Side-chain swaps in a nanobody directed at a plant peptidylprolyl isomerase

The nanobody covered a patch of strands and loops on a peptidylprolyl isomerase from Pentapetalae, where aromatic and aliphatic side chains lay among charged groups and accessible backbone. Every structure and outcome described here came from computational prediction, and none was measured in a laboratory.

Target sequence: MKVPMVTTESGLQYKDIKVGRGPSPPVGFQVAANYVAMVPSGQIFDSSLEKGRPYIFRVGADQVVKGLDEGILSMKVGGLRRLYVPGSLAFPKGLTSAPGRPRVAPNSPVVFDVSLEFIPGLESDDE

Starting nanobody, 122 residues: QVQLVETGGGLVQAGGSLRLSCAASGNIFRFFDMGWYRQAPGKQRELVAAIDFAGRTKYADSVQGRFTISRDNAKNAVYLQMNSLTPEDTAVYFCNAGPPESPITIRLEDYWGQGTQVTVSS

The two are predicted to dock like this:
Amino acid sequence: MKVPMVTTESGLQYKDIKVGRGPSPPVGFQVAANYVAMVPSGQIFDSSLEKGRPYIFRVGADQVVKGLDEGILSMKVGGLRRLYVPGSLAFPKGLTSAPGRPRVAPNSPVVFDVSLEFIPGLESDDE
Amino acid sequence: QVQLVETGGGLVQAGGSLRLSCAASGNIFRFFDMGWYRQAPGKQRELVAAIDFAGRTKYADSVQGRFTISRDNAKNAVYLQMNSLTPEDTAVYFCNAGPPESPITIRLEDYWGQGTQVTVSS
């Protein structure tokens, strides 16, 4: 079973592993999202799951890397999406990762697996 | 969104104790790191104690062993138990909350309370 690849105008690509049933986040709202962030080899450089909680940020507000910010806006709560983020939308200056984690080279593409868990103020009935 | 309100400040004699409380509004408090900062007149605001979302703590050297930070996620609250107070502890104490730093973060948005005055008389 193949999940279709979507390519956006920015060059961000993604596959919806699971389409959520809840609402999509309005621009400027906070979201709670889990993610696994990987270099192209598949090695993990950051993960909210390893930290044991979702990450809270405002969407469409330049609070997180551009590709993640764009890629979450069309998700629905309960969704799981794999984002293939071109380097220009990820870490243009690269990332020196924590000890034991891979370095992200400047302008390297990265991959995110993102789960949109809830939208504070909009999550009322999805438990 | 998140609002933080400190209570529990006041006047206390040297050697005494106070317990500060910080009540947080909003349903995302349990995902934030929390901290207490203080600012004495004419001085820079300084970290006093921090507690992360998992309950791990750290303290400024000047308060280690005398102050205890704790959190109660069911009550959306964080506390600072201050024992063996000295006049050098006199300051306005501020509660702070926000998402932890992360490699994916471009700009952190954190929150501050209005502060509560603690005055330690000799």

Residues were numbered sequentially along each chain, without an antibody numbering scheme. Initially, the binder's CDR1 lay against target P54, I56, F118 and P120, and F53 of CDR2 met target R53. CDR3 ran past target Y55, Y35 and D46, paired with the backbone of Q63 and V65, and reached R58 and Q30. All swaps were in the binder, and each mutant was built from and compared with the current lead, initially the starting nanobody.

1. T105A+R107K, both in CDR3, raised computed binding. Alanine gave up threonine's hydrogen bond to target Y55 and only grazed Y55, Q63 and V64. Lysine lost arginine's bond to the backbone of target A61 but kept the main-chain pairing with Q63. These losses did not explain the gain, although they suggested that neither bond was essential. The mutant became the current lead.

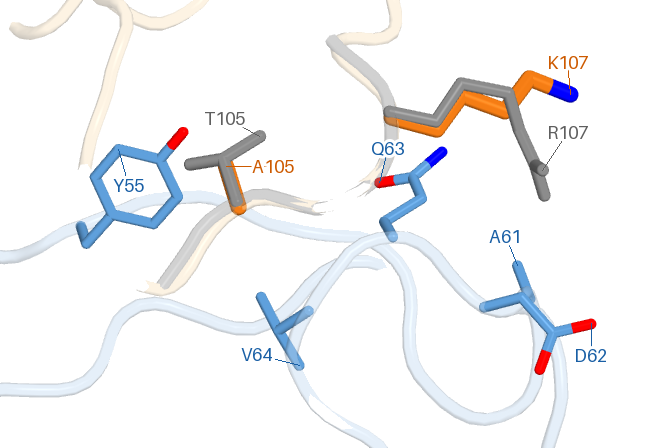
T105A+R107K near target Y55, A61 and Q63, with old side chains in gray, new ones in orange and target residues in blue. The close-ups each come from a single predicted structure, whose polar contacts are dashed; only those that persist from model to model count as bonds in the text.

2. I28R+F31L was predicted to weaken binding greatly. In CDR1, arginine formed a salt bridge with target E123 and touched F118 and P120, but left I56. Leucine kept target I56 and F118 while losing phenylalanine's contact with P54 and its backbone hydrogen bond to R53. The new charge pair apparently could not offset the poorer fit on this largely nonpolar patch.

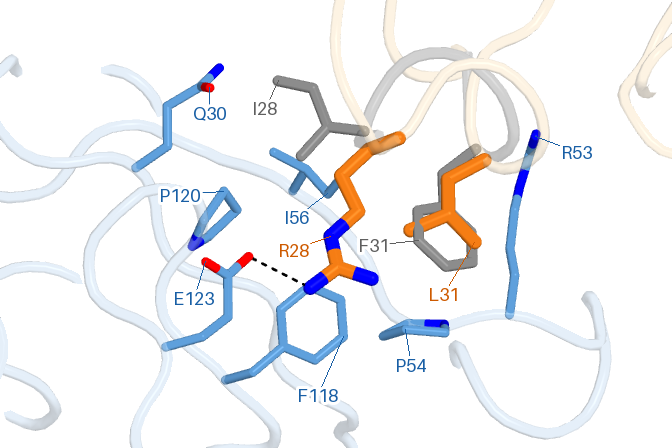
I28R+F31L beside target P54, I56, F118, P120 and E123.

3. With P100L+A105D, computed binding fell sharply. Leucine kept the backbone hydrogen bond to target Y55, but its packing shifted from Y55 toward K51. Aspartate bonded to target Y55 and Q63, while binder E109 lost its own bond to Q63. The cost of partly burying a carboxylate, or of freeing a loop stiffened by proline, may have outweighed the new bonds.

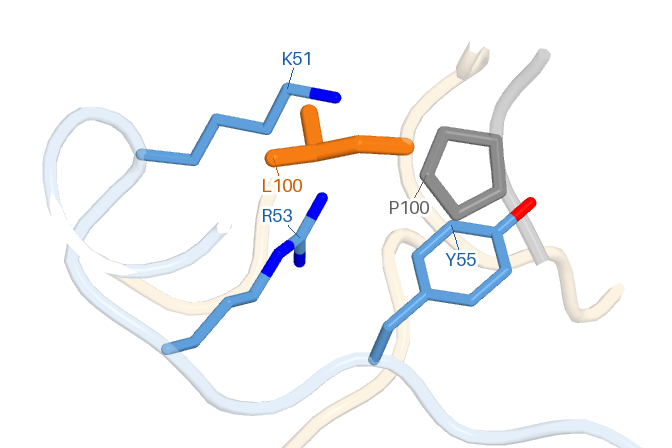
P100L with target K51, R53 and Y55.

4. F53R+S102R+P103S+I106D was predicted to be very harmful. The complex could not be modelled reliably, so the new contacts were unknown. The swaps put a positive charge where binder F53 had met target K51 and R53, removed the serine that bonded to target Y35 and D46, and replaced the isoleucine against target V64 and V65 with an acid. Any of these, or the lost proline, could have contributed.

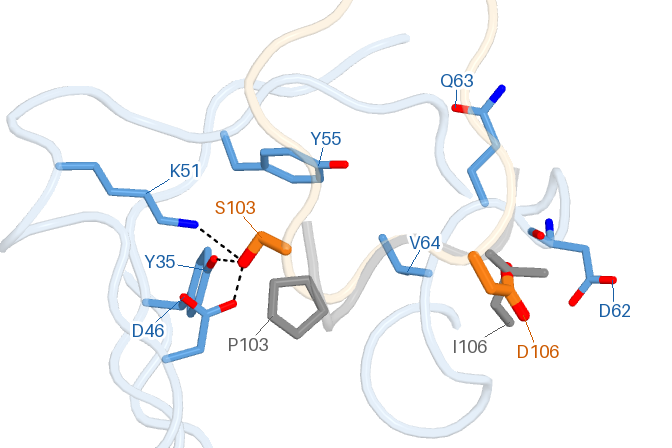
P103S and I106D near target D46, Q63 and V64.

5. F53Y+E109K sent computed binding far down. Tyrosine stayed against target R53 and added a hydrogen bond to the backbone of K51. At binder position 109, a salt bridge to target R58 and a hydrogen bond to Q63 gave way to a lysine close to R58. Repulsion between these positive charges was the likelier cause, though the tyrosine was not tested alone.

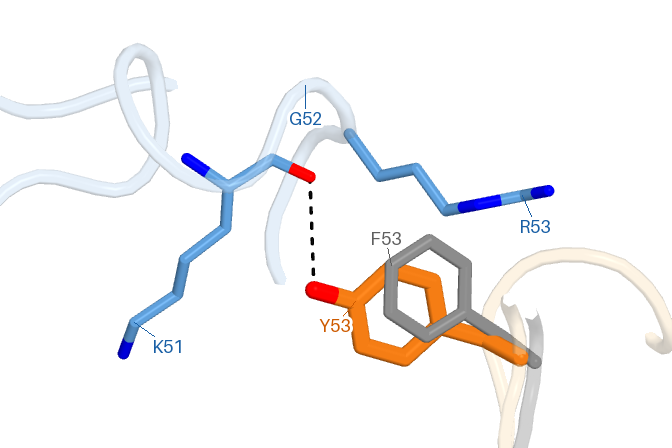
F53Y next to target K51, G52 and R53.

6. F31W+P99H+S102N+P103F was also predicted to weaken binding severely. Tryptophan retained the contacts of binder F31, histidine bonded to the backbone of target I56, and the new phenylalanine reached target R101 and made a backbone bond to D46. Asparagine lost serine's hydrogen bonds to target Y35 and D46. With so much retained or gained, the contacts gave no clear explanation.

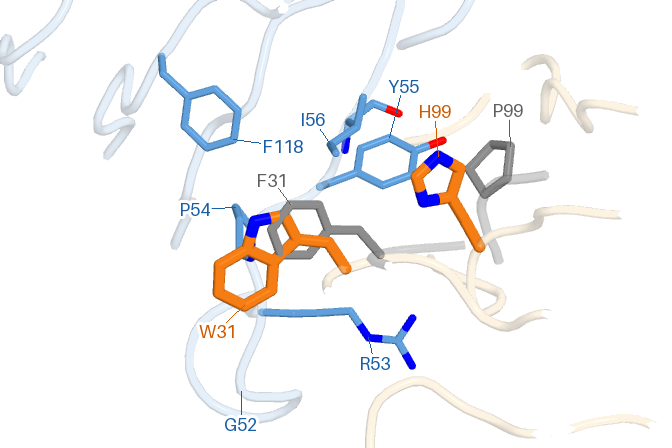
F31W and P99H along target R53, P54, Y55, I56 and F118.

7. F31Y+P99Q+P100Q+S102P was predicted to be helpful. Tyrosine preserved the CDR1 contacts with target R53, P54, I56 and F118. Binder Q99 lay against target Y55 and I56 and bonded to the I56 backbone, whereas Q100 lost its backbone bond to Y55. P102 stayed against target Y55 without serine's hydrogen bonds, and binder L108 also reached that ring. Relocating a proline may have shaped CDR3 favorably, but no swap could be credited alone. All four entered the current lead.

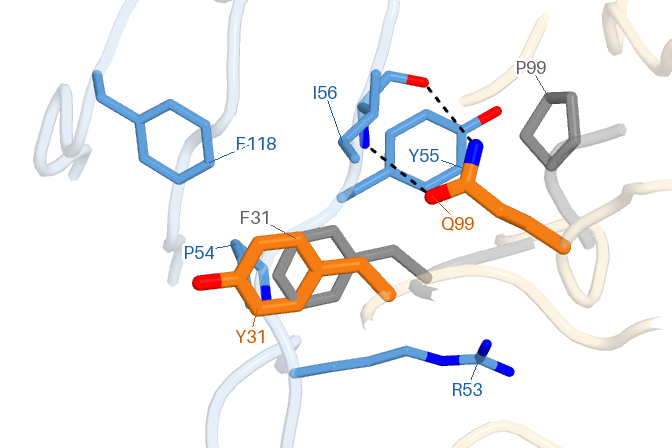
F31Y and P99Q alongside target R53, P54, Y55, I56 and F118.

8. Computed binding dropped steeply with G98E+Q99F+P102L+L108F. Binder E98, F99 and F108 made no lasting contact with the target, so the bond to the I56 backbone and much of the packing around Y55 disappeared. L102 still touched target Y55 and also reached K51. Larger side chains, and the loss of both a glycine and a proline, may have distorted the loop.

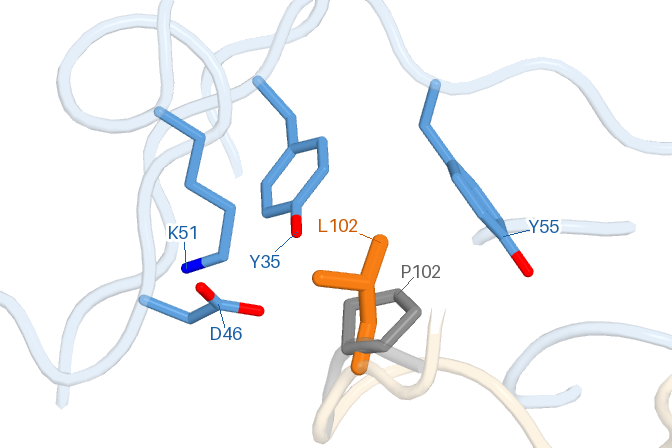
P102L near target D46, K51 and Y55.

9. E101L+P103A was predicted to be harmless, leaving binding about the same. Binder position 101 had no stable target contact as either residue. Alanine exchanged proline's contact with target L95 for one with F45 and gained a backbone hydrogen bond to D46, plausibly because alanine has the amide hydrogen that proline lacks. Neither swap was carried forward.

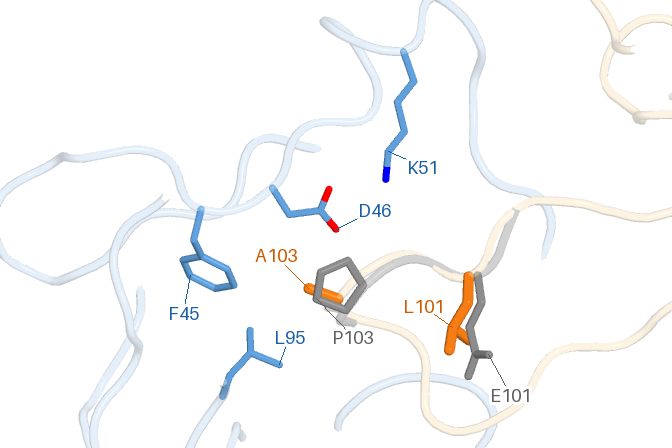
E101L+P103A in the vicinity of target F45, D46 and L95.

10. I106P+E109Q lowered computed binding. Proline cannot donate a backbone hydrogen bond, and the main-chain pairing with target Q63 vanished at both binder 106 and K107, along with isoleucine's packing against target V64 and V65. Glutamine kept the hydrogen bond to target Q63 but lost the salt bridge to R58. Either loss could have accounted for the decline.

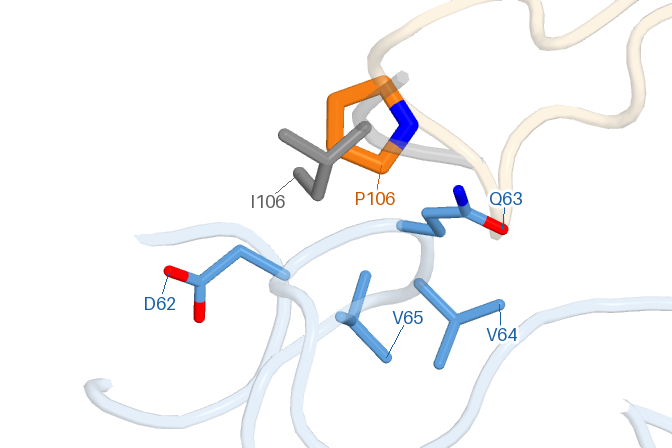
I106P beside target Q63, V64 and V65.

11. D33E+A105H was predicted to be strongly harmful. Lengthening the CDR1 acid by one methylene removed its salt bridge to target R53, suggesting that this pairing depended on exact reach. Histidine, like alanine before it, only brushed target Y55, Q63 and V64, so its bulk brought no evident return.

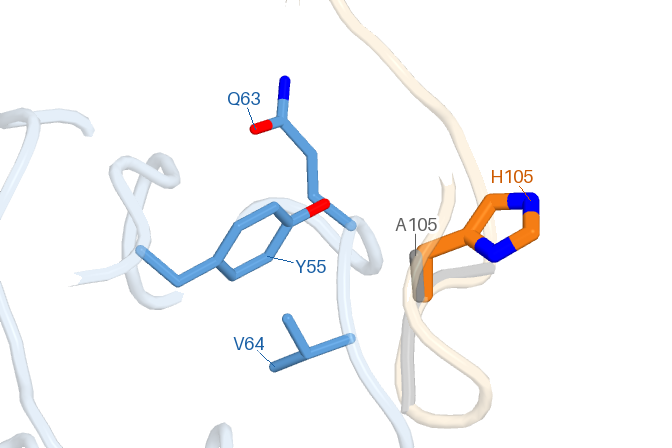
A105H facing target Y55, Q63 and V64.

12. F32N+F53L brought a large fall in computed binding, and no dependable binding geometry emerged. In the current lead, binder F32 had rested on target I56, and binder F53 on target G52 and R53. An aromatic face can lie favorably along an arginine, which leucine may have imitated poorly, but the two swaps could not be separated.

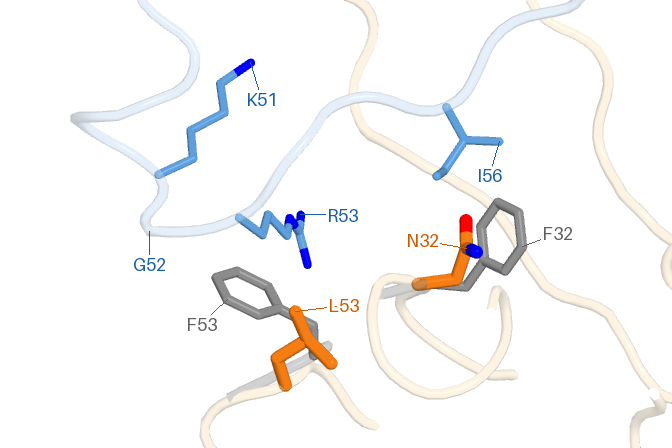
F32N+F53L around target G52, R53 and I56.

13. Y31N+P103L left computed binding essentially unchanged. Asparagine lost the ring's packing against target P54 and F118, but bonded to the P54 backbone and kept its hold on R53 and I56. Leucine touched target F45, D46, L95 and R101 and made a backbone bond to D46. Gains and losses may have balanced, and the current lead stayed as it was.

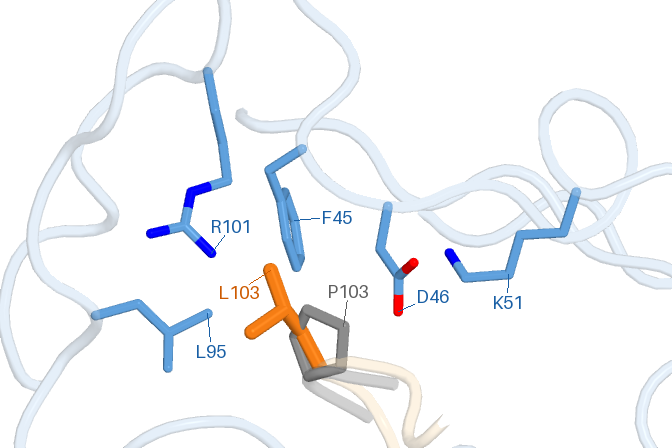
P103L among target F45, D46, L95 and R101.

14. E109W+Y111D was predicted to weaken binding. Tryptophan gave up the salt bridge to target R58 and the hydrogen bond to Q63, keeping only a glancing contact with the latter. The short aspartate did not reproduce tyrosine's bond to target Q30. The end of CDR3 thus lost its polar attachments, a plausible reason for the decrease.

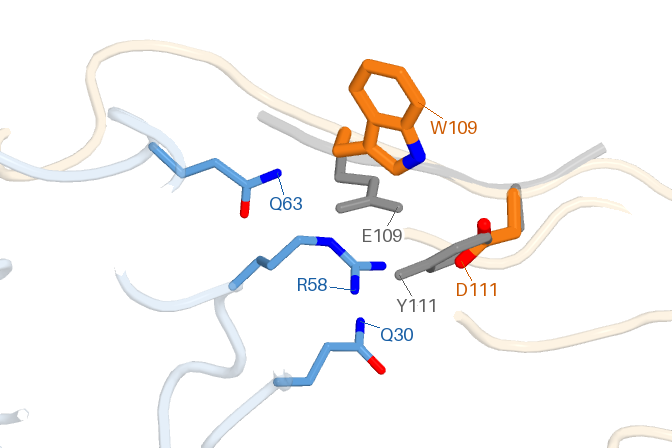
E109W+Y111D with target Q30, R58 and Q63.

15. For F53V+A105Q, computed binding went down heavily. Valine still touched target R53 but no longer G52. Glutamine made a hydrogen bond to target Y55, yet binder L108 left that ring and binder Y31 lost its backbone bond to target R53. As with threonine and aspartate at binder 105, a bond to Y55 accompanied a poorer prediction, though always alongside another swap.

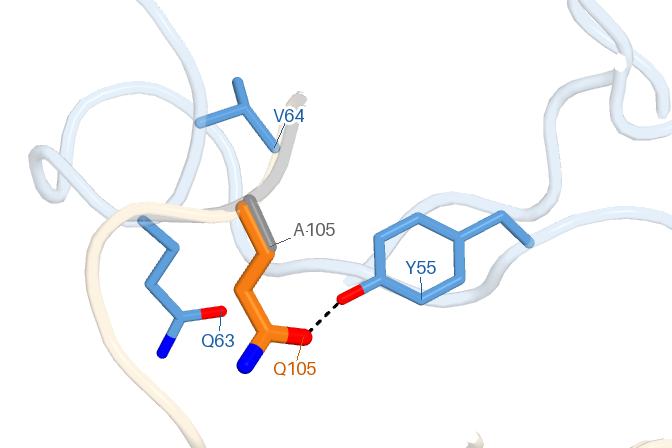
A105Q close to target Y55, Q63 and V64.

16. F32L+P103A was predicted to strengthen binding. Leucine withdrew from target I56 and only skimmed R53, while alanine again lay against target F45 and D46 and made a backbone bond to D46. Because P103A had changed little when paired with E101L, the gain may have involved F32L or the combination, though leucine's sparse contacts did not show how. The mutant became the current lead.

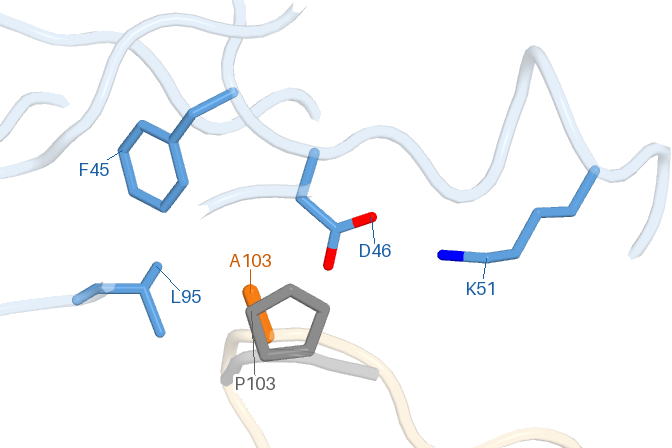
P103A beside target F45, D46 and L95.

17. I104W+I106Q was predicted to be highly harmful. Isoleucine 104 had sat against target Y35, L68 and F112. Tryptophan also reached target D46, Y55, V64, F91 and L95, but lost the main-chain pairing with V65. Glutamine kept its backbone bond to target Q63 and lost the packing against V64 and V65. Binder A103 and K107 lost their backbone bonds too, suggesting that an oversized ring may have displaced the loop.

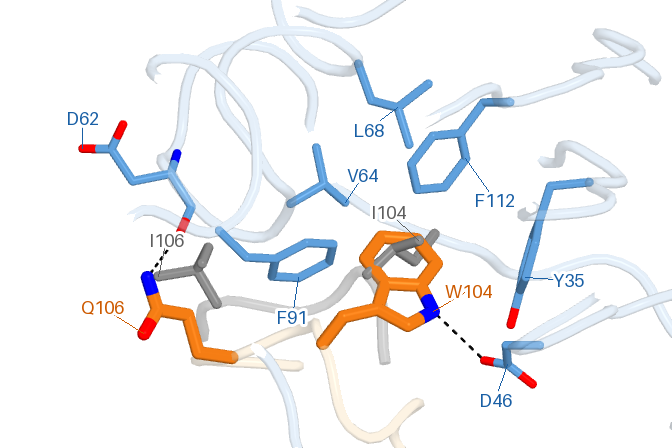
I104W+I106Q amid target Y35, D46, V64, L68, F91 and F112.

The best design overall was mutant 16, which carried F31Y+F32L+P99Q+P100Q+S102P+P103A+T105A+R107K. Its interface was modelled with confidence, and its predicted binding was far better than that of the starting nanobody.

Final nanobody: QVQLVETGGGLVQAGGSLRLSCAASGNIFRYLDMGWYRQAPGKQRELVAAIDFAGRTKYADSVQGRFTISRDNAKNAVYLQMNSLTPEDTAVYFCNAGQQEPAIAIKLEDYWGQGTQVTVSS

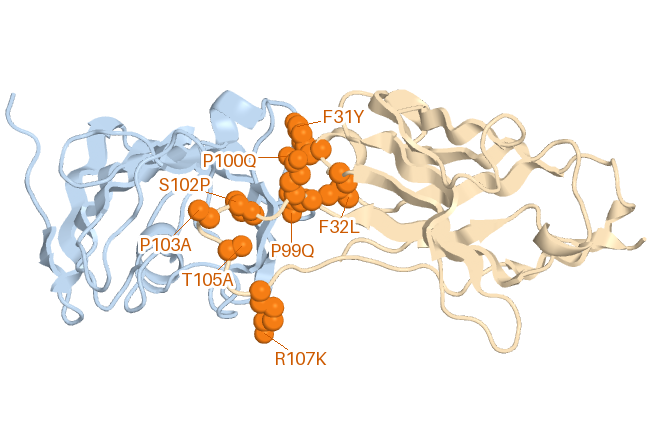
The whole final complex, with the target in pale blue, the binder in pale orange and side chains that differ from the start as orange spheres.

Since swaps always came in groups, the preferences at single positions remained inferences. The predictions favored a CDR3 that followed the target's backbone, with binder I104 pairing with V65, and I106 and K107 with Q63. Medium-sized aliphatic side chains suited this stretch: I104 against target Y35, L68 and F112, and I106 against V64 and V65. A small alanine was favored between them, while binder Q99, P102 and L108 covered target Y55. Binder position 103 tolerated alanine or leucine, both of which made a backbone bond to target D46.

Around this core, the predictions favored acids opposite the target's arginines, with binder D33 at R53 and E109 at R58. They also favored binder F53 over target G52 and R53, binder I28 and Y31 on the nonpolar patch around target F118, and binder Y111 within reach of target Q30. The changes to avoid were a positive charge near target R58, a longer acid at binder 33, replacement of binder F53, larger side chains at 104 or 105, and proline or polar residues at 106. Added contacts were a poor guide to predicted binding when they came at the expense of backbone pairing or a salt bridge.